# Side-chain recognition between a minibinder and an SsgA family protein

The target is an SsgA family sporulation/cell division regulator from Streptomyces.

Target sequence: MPITLEQATGARLLTADEQELAVPATLRYTSADPQSVHFVFPPWISLDGEEVTWRFARVLLEQGMQTPAVLGNVHVRPYGPSRTVVELRAEEGVAAVTFATSVLRRFLVSSLRVGD

Starting binder sequence: NELFKRAERLLKALKGGVYSPLFPLIIYAMRQELAKLAKEDPEEYEEAKELFIEVYEEYRDVYRRRRRRRRRRR

Modelled complex:
Amino acid sequence: MPITLEQATGARLLTADEQELAVPATLRYTSADPQSVHFVFPPWISLDGEEVTWRFARVLLEQGMQTPAVLGNVHVRPYGPSRTVVELRAEEGVAAVTFATSVLRRFLVSSLRVGD
Amino acid sequence: NELFKRAERLLKALKGGVYSPLFPLIIYAMRQELAKLAKEDPEEYEEAKELFIEVYEEYRDVYRRRRRRRRRRR
Repeated sequence: MPITLEQATGARLLTADEQELAVPATLRYTSADPQSVHFVFPPWISLDGEEVTWRFARVLLEQGMQTPAVLGNVHVRPYGPSRTVVELRAEEGVAAVTFATSVLRRFLVSSLRVGD
Repeated sequence: NELFKRAERLLKALKGGVYSPLFPLIIYAMRQELAKLAKEDPEEYEEAKELFIEVYEEYRDVYRRRRRRRRRRR
């Protein structure tokens, strides 16, 4: 039976003018998908009434918290002394969300107890 | 100006039936930027508002098509 870890956190969405919007997020990890992390945003952010999920490699998050890392269209890098930014890029635009690095670290440590 | 460029790119993609999980967050950010523009430059706001309404309506149409497909597969 798969085990799922979830951790709620406050994130900040970066706008084009370098402003920040508070956005709640859930960090999710499941033993059924052990190589990935899921960053989940609430249904009221979207118009379709469903959660918005960013799924990407766990190791990308781990590496990006230390030094800029890229895999596919996902970019992860340190953002100031205490935050980490995760960015999805496409030709249609860029969405960049920052998280407290300490929260991401605790989440990843907890995920090791679930996945491995 | 940057808001207009982003809205036009999104509208083109949405009219083509393209969806991506980054779109909802971009649209959310654009709503907040539009609200700020309404206070700072009402004339530019009125022009941008019409384009954003188109983006919003196309996004809902793409969502409704995706939702109907998922329900029929169940």

All structures and binding outcomes here are computed predictions, not measurements.

1. The predicted effect of R9->Q on binding is neutral. In the binder's first helix, R9 only grazes target E91 and E92, and glutamine still grazes E92. The positive charge seems to add little from so marginal a position. The starting design remains the template, the best design so far, on which each candidate is built and judged.

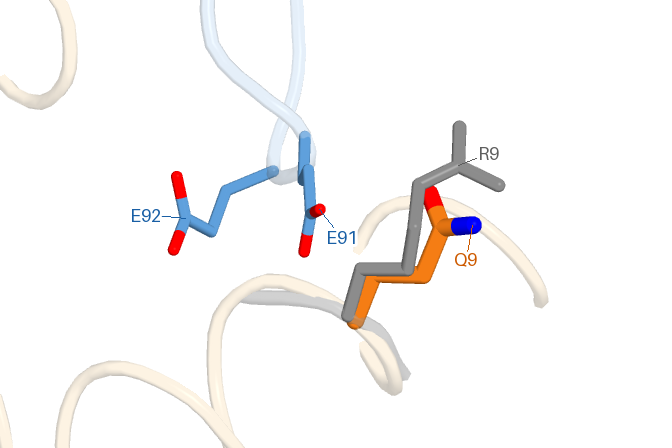
R9->Q near target E91 and E92, with the old side chain gray, the new one orange and target residues blue. Only one of the repeated predictions is pictured each time, with dashes for its possible hydrogen bonds; the description keeps to bonds found in a majority of the models.

2. The Y28->V/R67->Y candidate's predicted affinity for the target decreases. In the template, Y28 of helix 2 lies against target L21, W44 and I45, while R67 of helix 3 just brushes target D48. The candidate has no reliable modelled placement, so its contacts are unknown. Valine may be too short to cover that hydrophobic patch, but the two mutations cannot be separated.

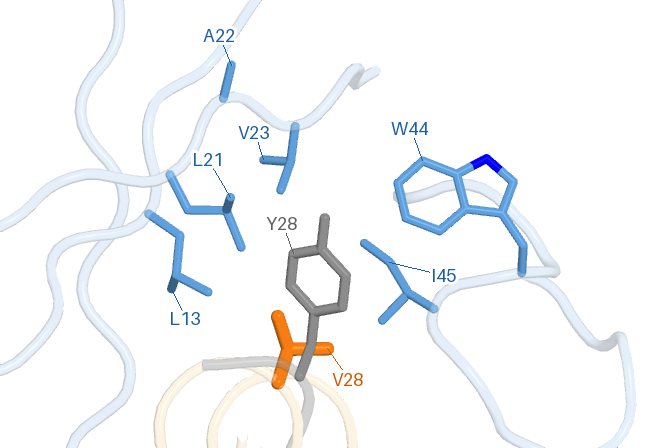
Y28->V, shown with target L13, L21, W44 and I45.

3. Predicted affinity following Y63->V, with the template as reference, increases. Y63 in helix 3 rests on target D48 and hydrogen-bonds to its backbone. Valine keeps the packing, and binder R67 now bonds to that backbone instead. The smaller side chain may give the arginine better access to this acidic loop. This candidate becomes the template.

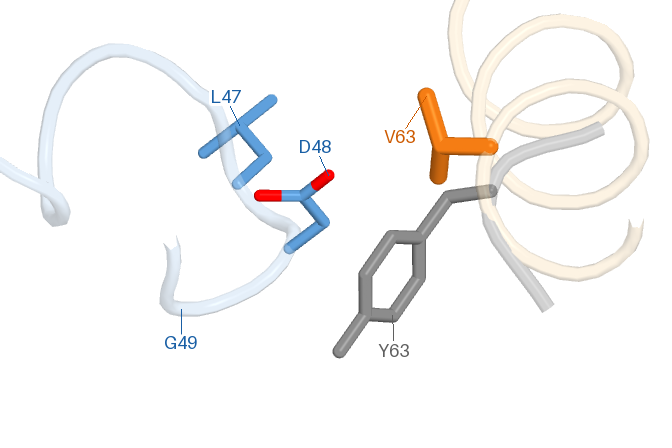
Y63->V beside target L47, D48 and G49.

4. L22->A is likely beneficial for binding, in the model. L22, early in helix 2, touches target L88 and R89, whereas alanine touches only L88. Binder P21, L25 and I26 gain packing against target L88, V52 and A95, respectively, although binder Y59 loses a backbone hydrogen bond to target S46. Less bulk probably lets the helix settle closer to the target's strands. The mutation is carried forward.

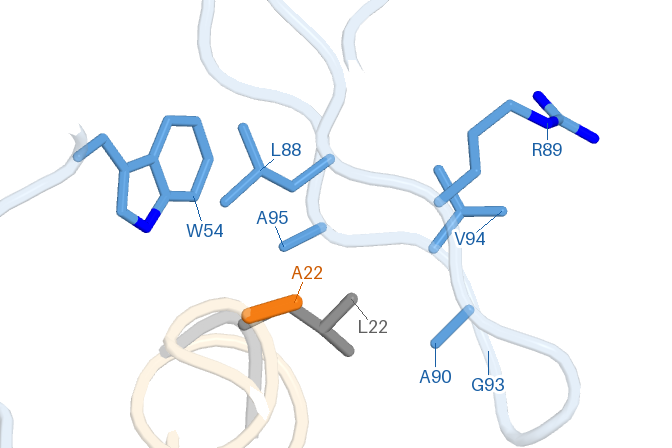
L22->A, shown with target W54, L88, R89 and A95.

5. With I27->V/R67->S, the binder is predicted to grip the target worse. Shortening I27 in helix 2 leaves only a glancing contact with target L47, which binder R31 also stops touching. R67 forms salt bridges with target D48 and E50 and a hydrogen bond to the D48 backbone, while serine makes no lasting contact. Either loss could account for the decline.

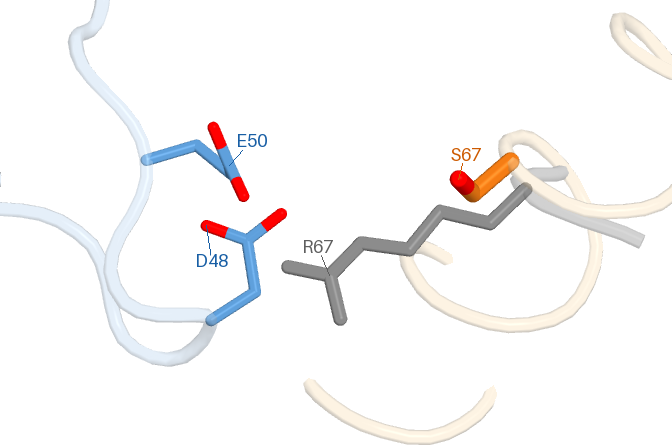
R67->S near target D48 and E50.

6. In this model, F23->L/I26->E appears to leave the binder worse at binding. Leucine rests on target E92 as phenylalanine does. Glutamate keeps the contacts of I26 with target G93, V94 and A95, but brings a negative charge onto this nonpolar stretch and close to target E92. That mismatch is a plausible cause, though it is not tested alone.

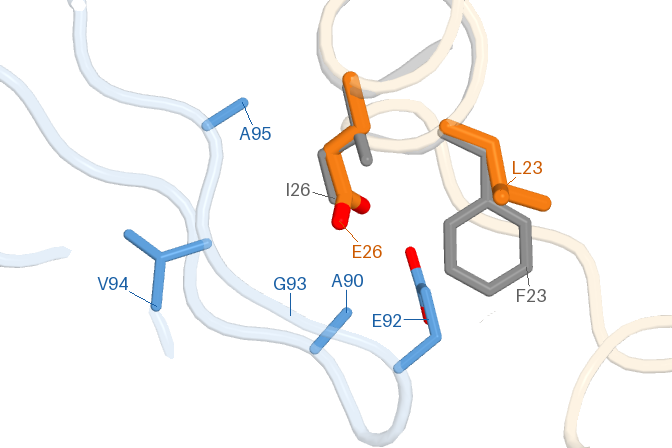
F23->L and I26->E beside target E92, G93, V94 and A95.

7. The computed effect of K36->Y on binding is detrimental. K36 in helix 2 forms a salt bridge with target D17, which tyrosine exchanges for packing on target Q19. Binder R67 also loses its bridge to target D48. A neutral ring seems a poor substitute for a positive charge beside this aspartate.

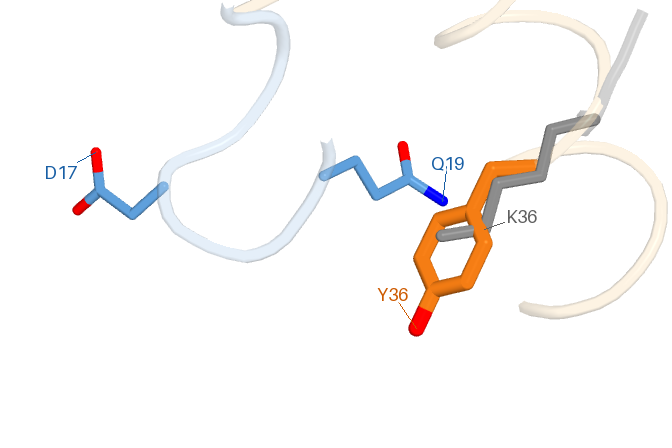
K36->Y near target D17 and Q19.

8. The E2->R candidate's predicted affinity is maintained. Neither side chain, at the start of helix 1, makes a lasting contact with the target, which probably explains why the charge reversal is tolerated. Contacts shift elsewhere, at binder E33 and R67, without net effect. The template is unchanged.

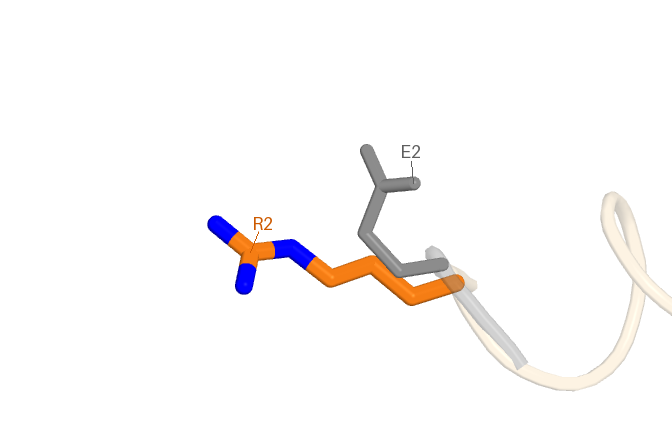
E2->R, with no target residue near enough to be drawn.

9. Modelled affinity following E33->L decreases relative to the template. E33 in helix 2 packs against target T15 but lies near the like charge of target D17. Leucine removes that apparent repulsion, yet loses T15 and only skims target A16 and D17. The salt bridges from binder K36 to target D17 and from binder R67 to target D48 also disappear. Glutamate may help position the helix despite its charge.

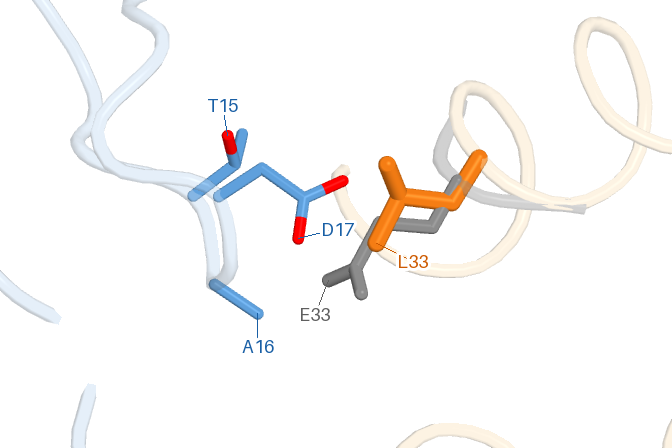
E33->L beside target T15, A16 and D17.

10. A13->T is likely neutral for binding, by the model's estimate. A13 in helix 1 touches target E92, and threonine keeps that contact while adding a hydrogen bond. Such a bond may do little more than replace one with water. The template keeps alanine.

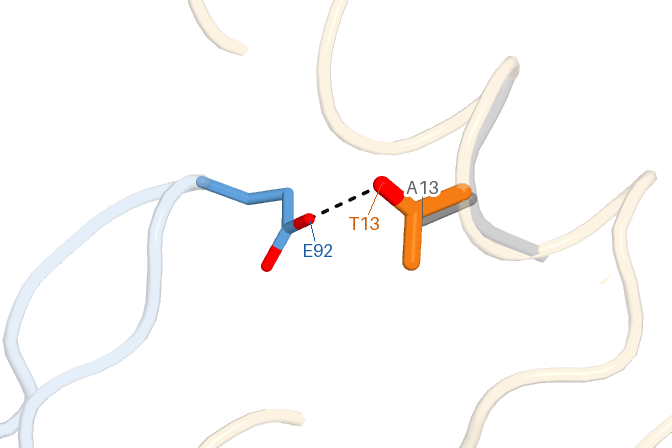
A13->T beside target E92.

11. With E33->T, the binder is expected to hold the target less well. Threonine loses the packing on target T15 and scarcely reaches target D17. Farther away, binder I27 and Y59 lose contact with target L47, and Y59 with target D48. Both a nonpolar and a small polar replacement thus give up T15, suggesting that glutamate's fit outweighs its unfavorable charge.

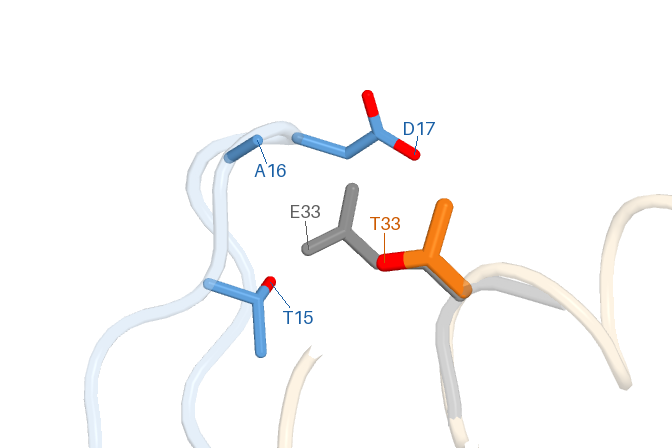
E33->T beside target T15, A16 and D17.

12. In this model, P21->V/R67->Y appears to weaken binding. In the loop before helix 2, valine preserves the backbone hydrogen bond from position 21 to target W54, but packs on W54 in place of target L88. Tyrosine loses all of R67's interactions with target D48 and E50. Every candidate so far that replaces R67 fares worse, but each carries a second mutation, so the arginine's share is uncertain.

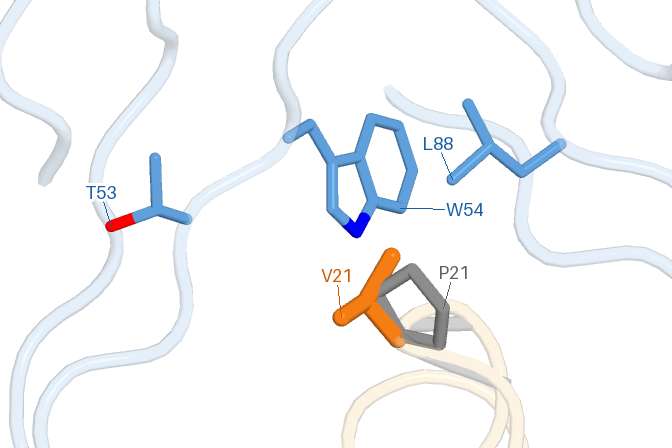
P21->V, shown with target T53, W54 and L88.

13. The predicted effect of L25->F on binding is detrimental. L25 in helix 2 occupies a hydrophobic pocket formed by target L13, F41, I45, V52 and W54. Phenylalanine touches all of these and reaches target A95 and V97. Some new contacts appear elsewhere, but binder P24, I26 and I27 lose their hold on target S46, A95 and L47, respectively. The ring probably overfills the pocket and shifts the helix.

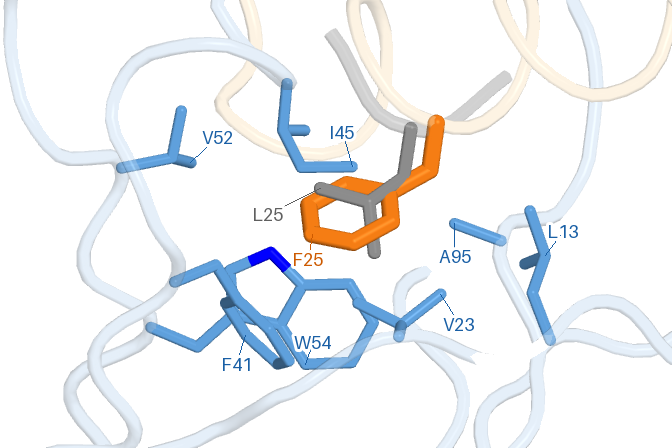
L25->F among target L13, F41, I45, V52, W54 and A95.

14. The K36->R/E50->P candidate's predicted affinity increases. Arginine keeps the salt bridge with target D17 and adds packing on target Q19, combining what lysine and tyrosine offer separately. Binder position 50, in helix 3, has no lasting target contact as either residue. Binder A29 and E33 gain packing on target T15 and D17, respectively, and binder Y59 hydrogen-bonds to target D48. Arginine offers the more direct explanation, but proline could act through the binder's shape. Both mutations enter the template.

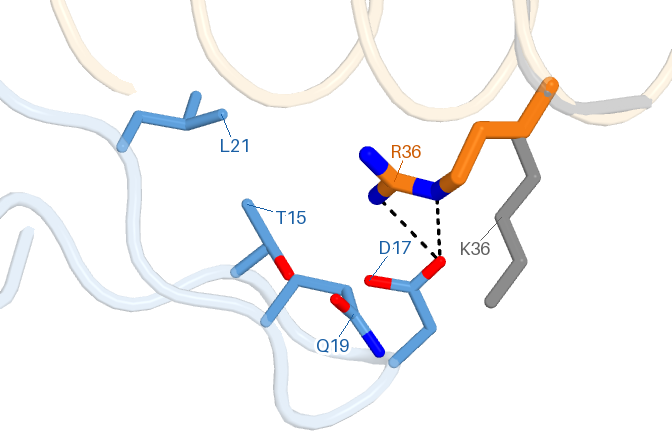
K36->R, shown with target T15, D17, Q19 and L21.

15. Predicted affinity following V18->E/P24->I falls sharply relative to the template. V18, in the binder's loop, grazes target E92, and P24 in helix 2 fits against target S46 and V52. The model cannot place this candidate with confidence. A new negative charge near target E92 and the loss of the compact proline are both possible causes.

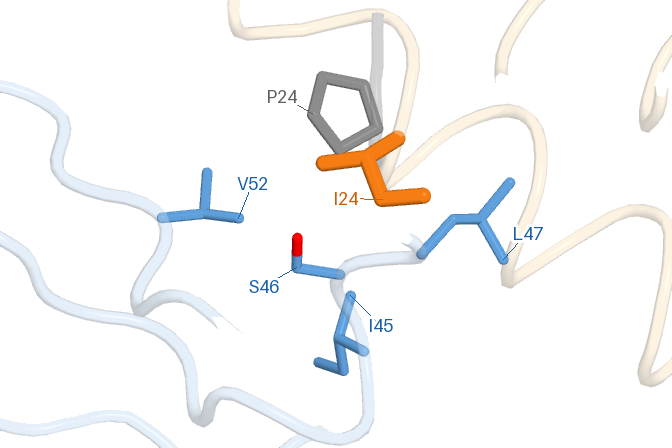
P24->I, shown with target I45, S46, L47 and V52.

16. F23->T is predicted to be neutral for binding. The ring's packing on target E92 gives way to side-chain and backbone hydrogen bonds with that residue. Binder R9 gains bonds to the backbone of target A90 and E91, while binder P21, I27 and A29 lose packing. These changes appear to balance, and the template keeps phenylalanine.

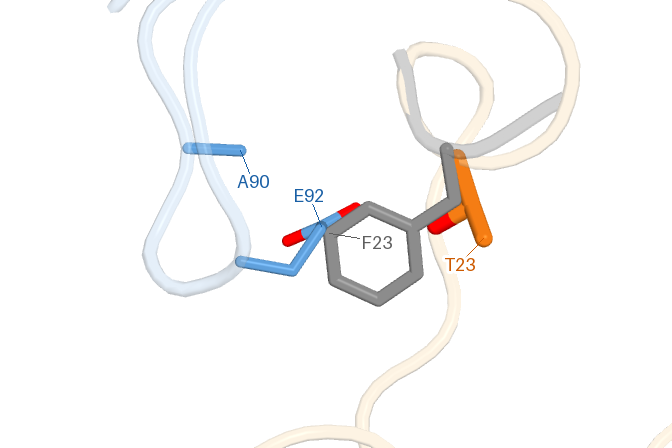
F23->T near target A90 and E92.

17. With P24->Q, the binder is predicted to grip the target far worse. Glutamine still touches target S46 and V52, but binder P21 loses its backbone hydrogen bond to target W54. The contacts of binder R36 with target Q19 and of binder Y59's hydrogen bond to target D48 go as well. Proline's small, rigid ring probably sets the geometry of the start of helix 2, which would also fit the result with isoleucine.

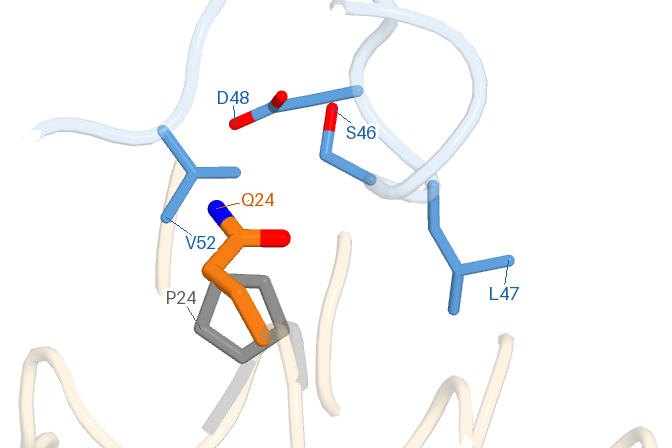
P24->Q, shown with target S46, L47, D48 and V52.

The best design overall is candidate 14, which carries L22->A/K36->R/E50->P/Y63->V. It has a confidently modelled interface and is predicted to bind far better than the starting design.

Final binder sequence: NELFKRAERLLKALKGGVYSPAFPLIIYAMRQELARLAKEDPEEYEEAKPLFIEVYEEYRDVVRRRRRRRRRRR

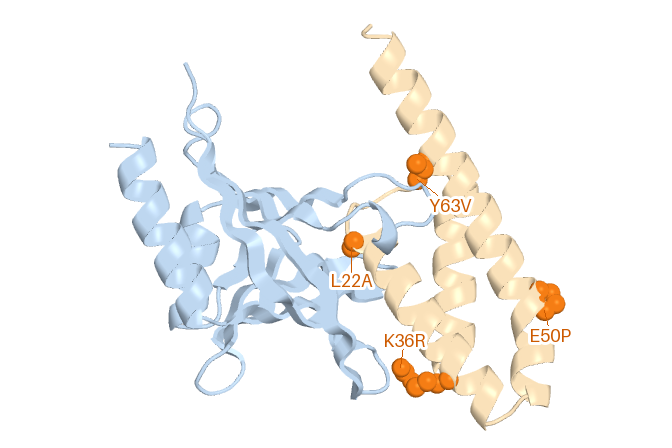
The final complex, with the target pale blue, the binder pale orange and the side chains that differ from the start as orange spheres.

The predictions favor a binder whose second helix sits closely on the target's hydrophobic surface. This means proline at binder position 24, a small residue at 22, and leucine rather than phenylalanine at 25, in the pocket lined by target L13, F41, I45, V52 and W54. The backbone of binder P21 anchors the preceding loop to target W54. Binder I26, I27 and Y28 supply the surrounding nonpolar packing and appear worth keeping, although they are changed only in paired mutations.

Around this core, the predictions favor positive side chains facing the target's acidic loops: arginine at binder position 36 for target D17 and probably at 67 for target D48 and E50. Valine is preferred to tyrosine at binder position 63, and glutamate to leucine or threonine at 33. Binder positions 2, 9, 13 and 23 tolerate the single mutations tried, and added hydrogen bonds to target E92 bring no predicted gain. The changes to avoid are replacing P24, enlarging L25, removing the positive charge at 36 and, less certainly, placing acidic side chains near target E92.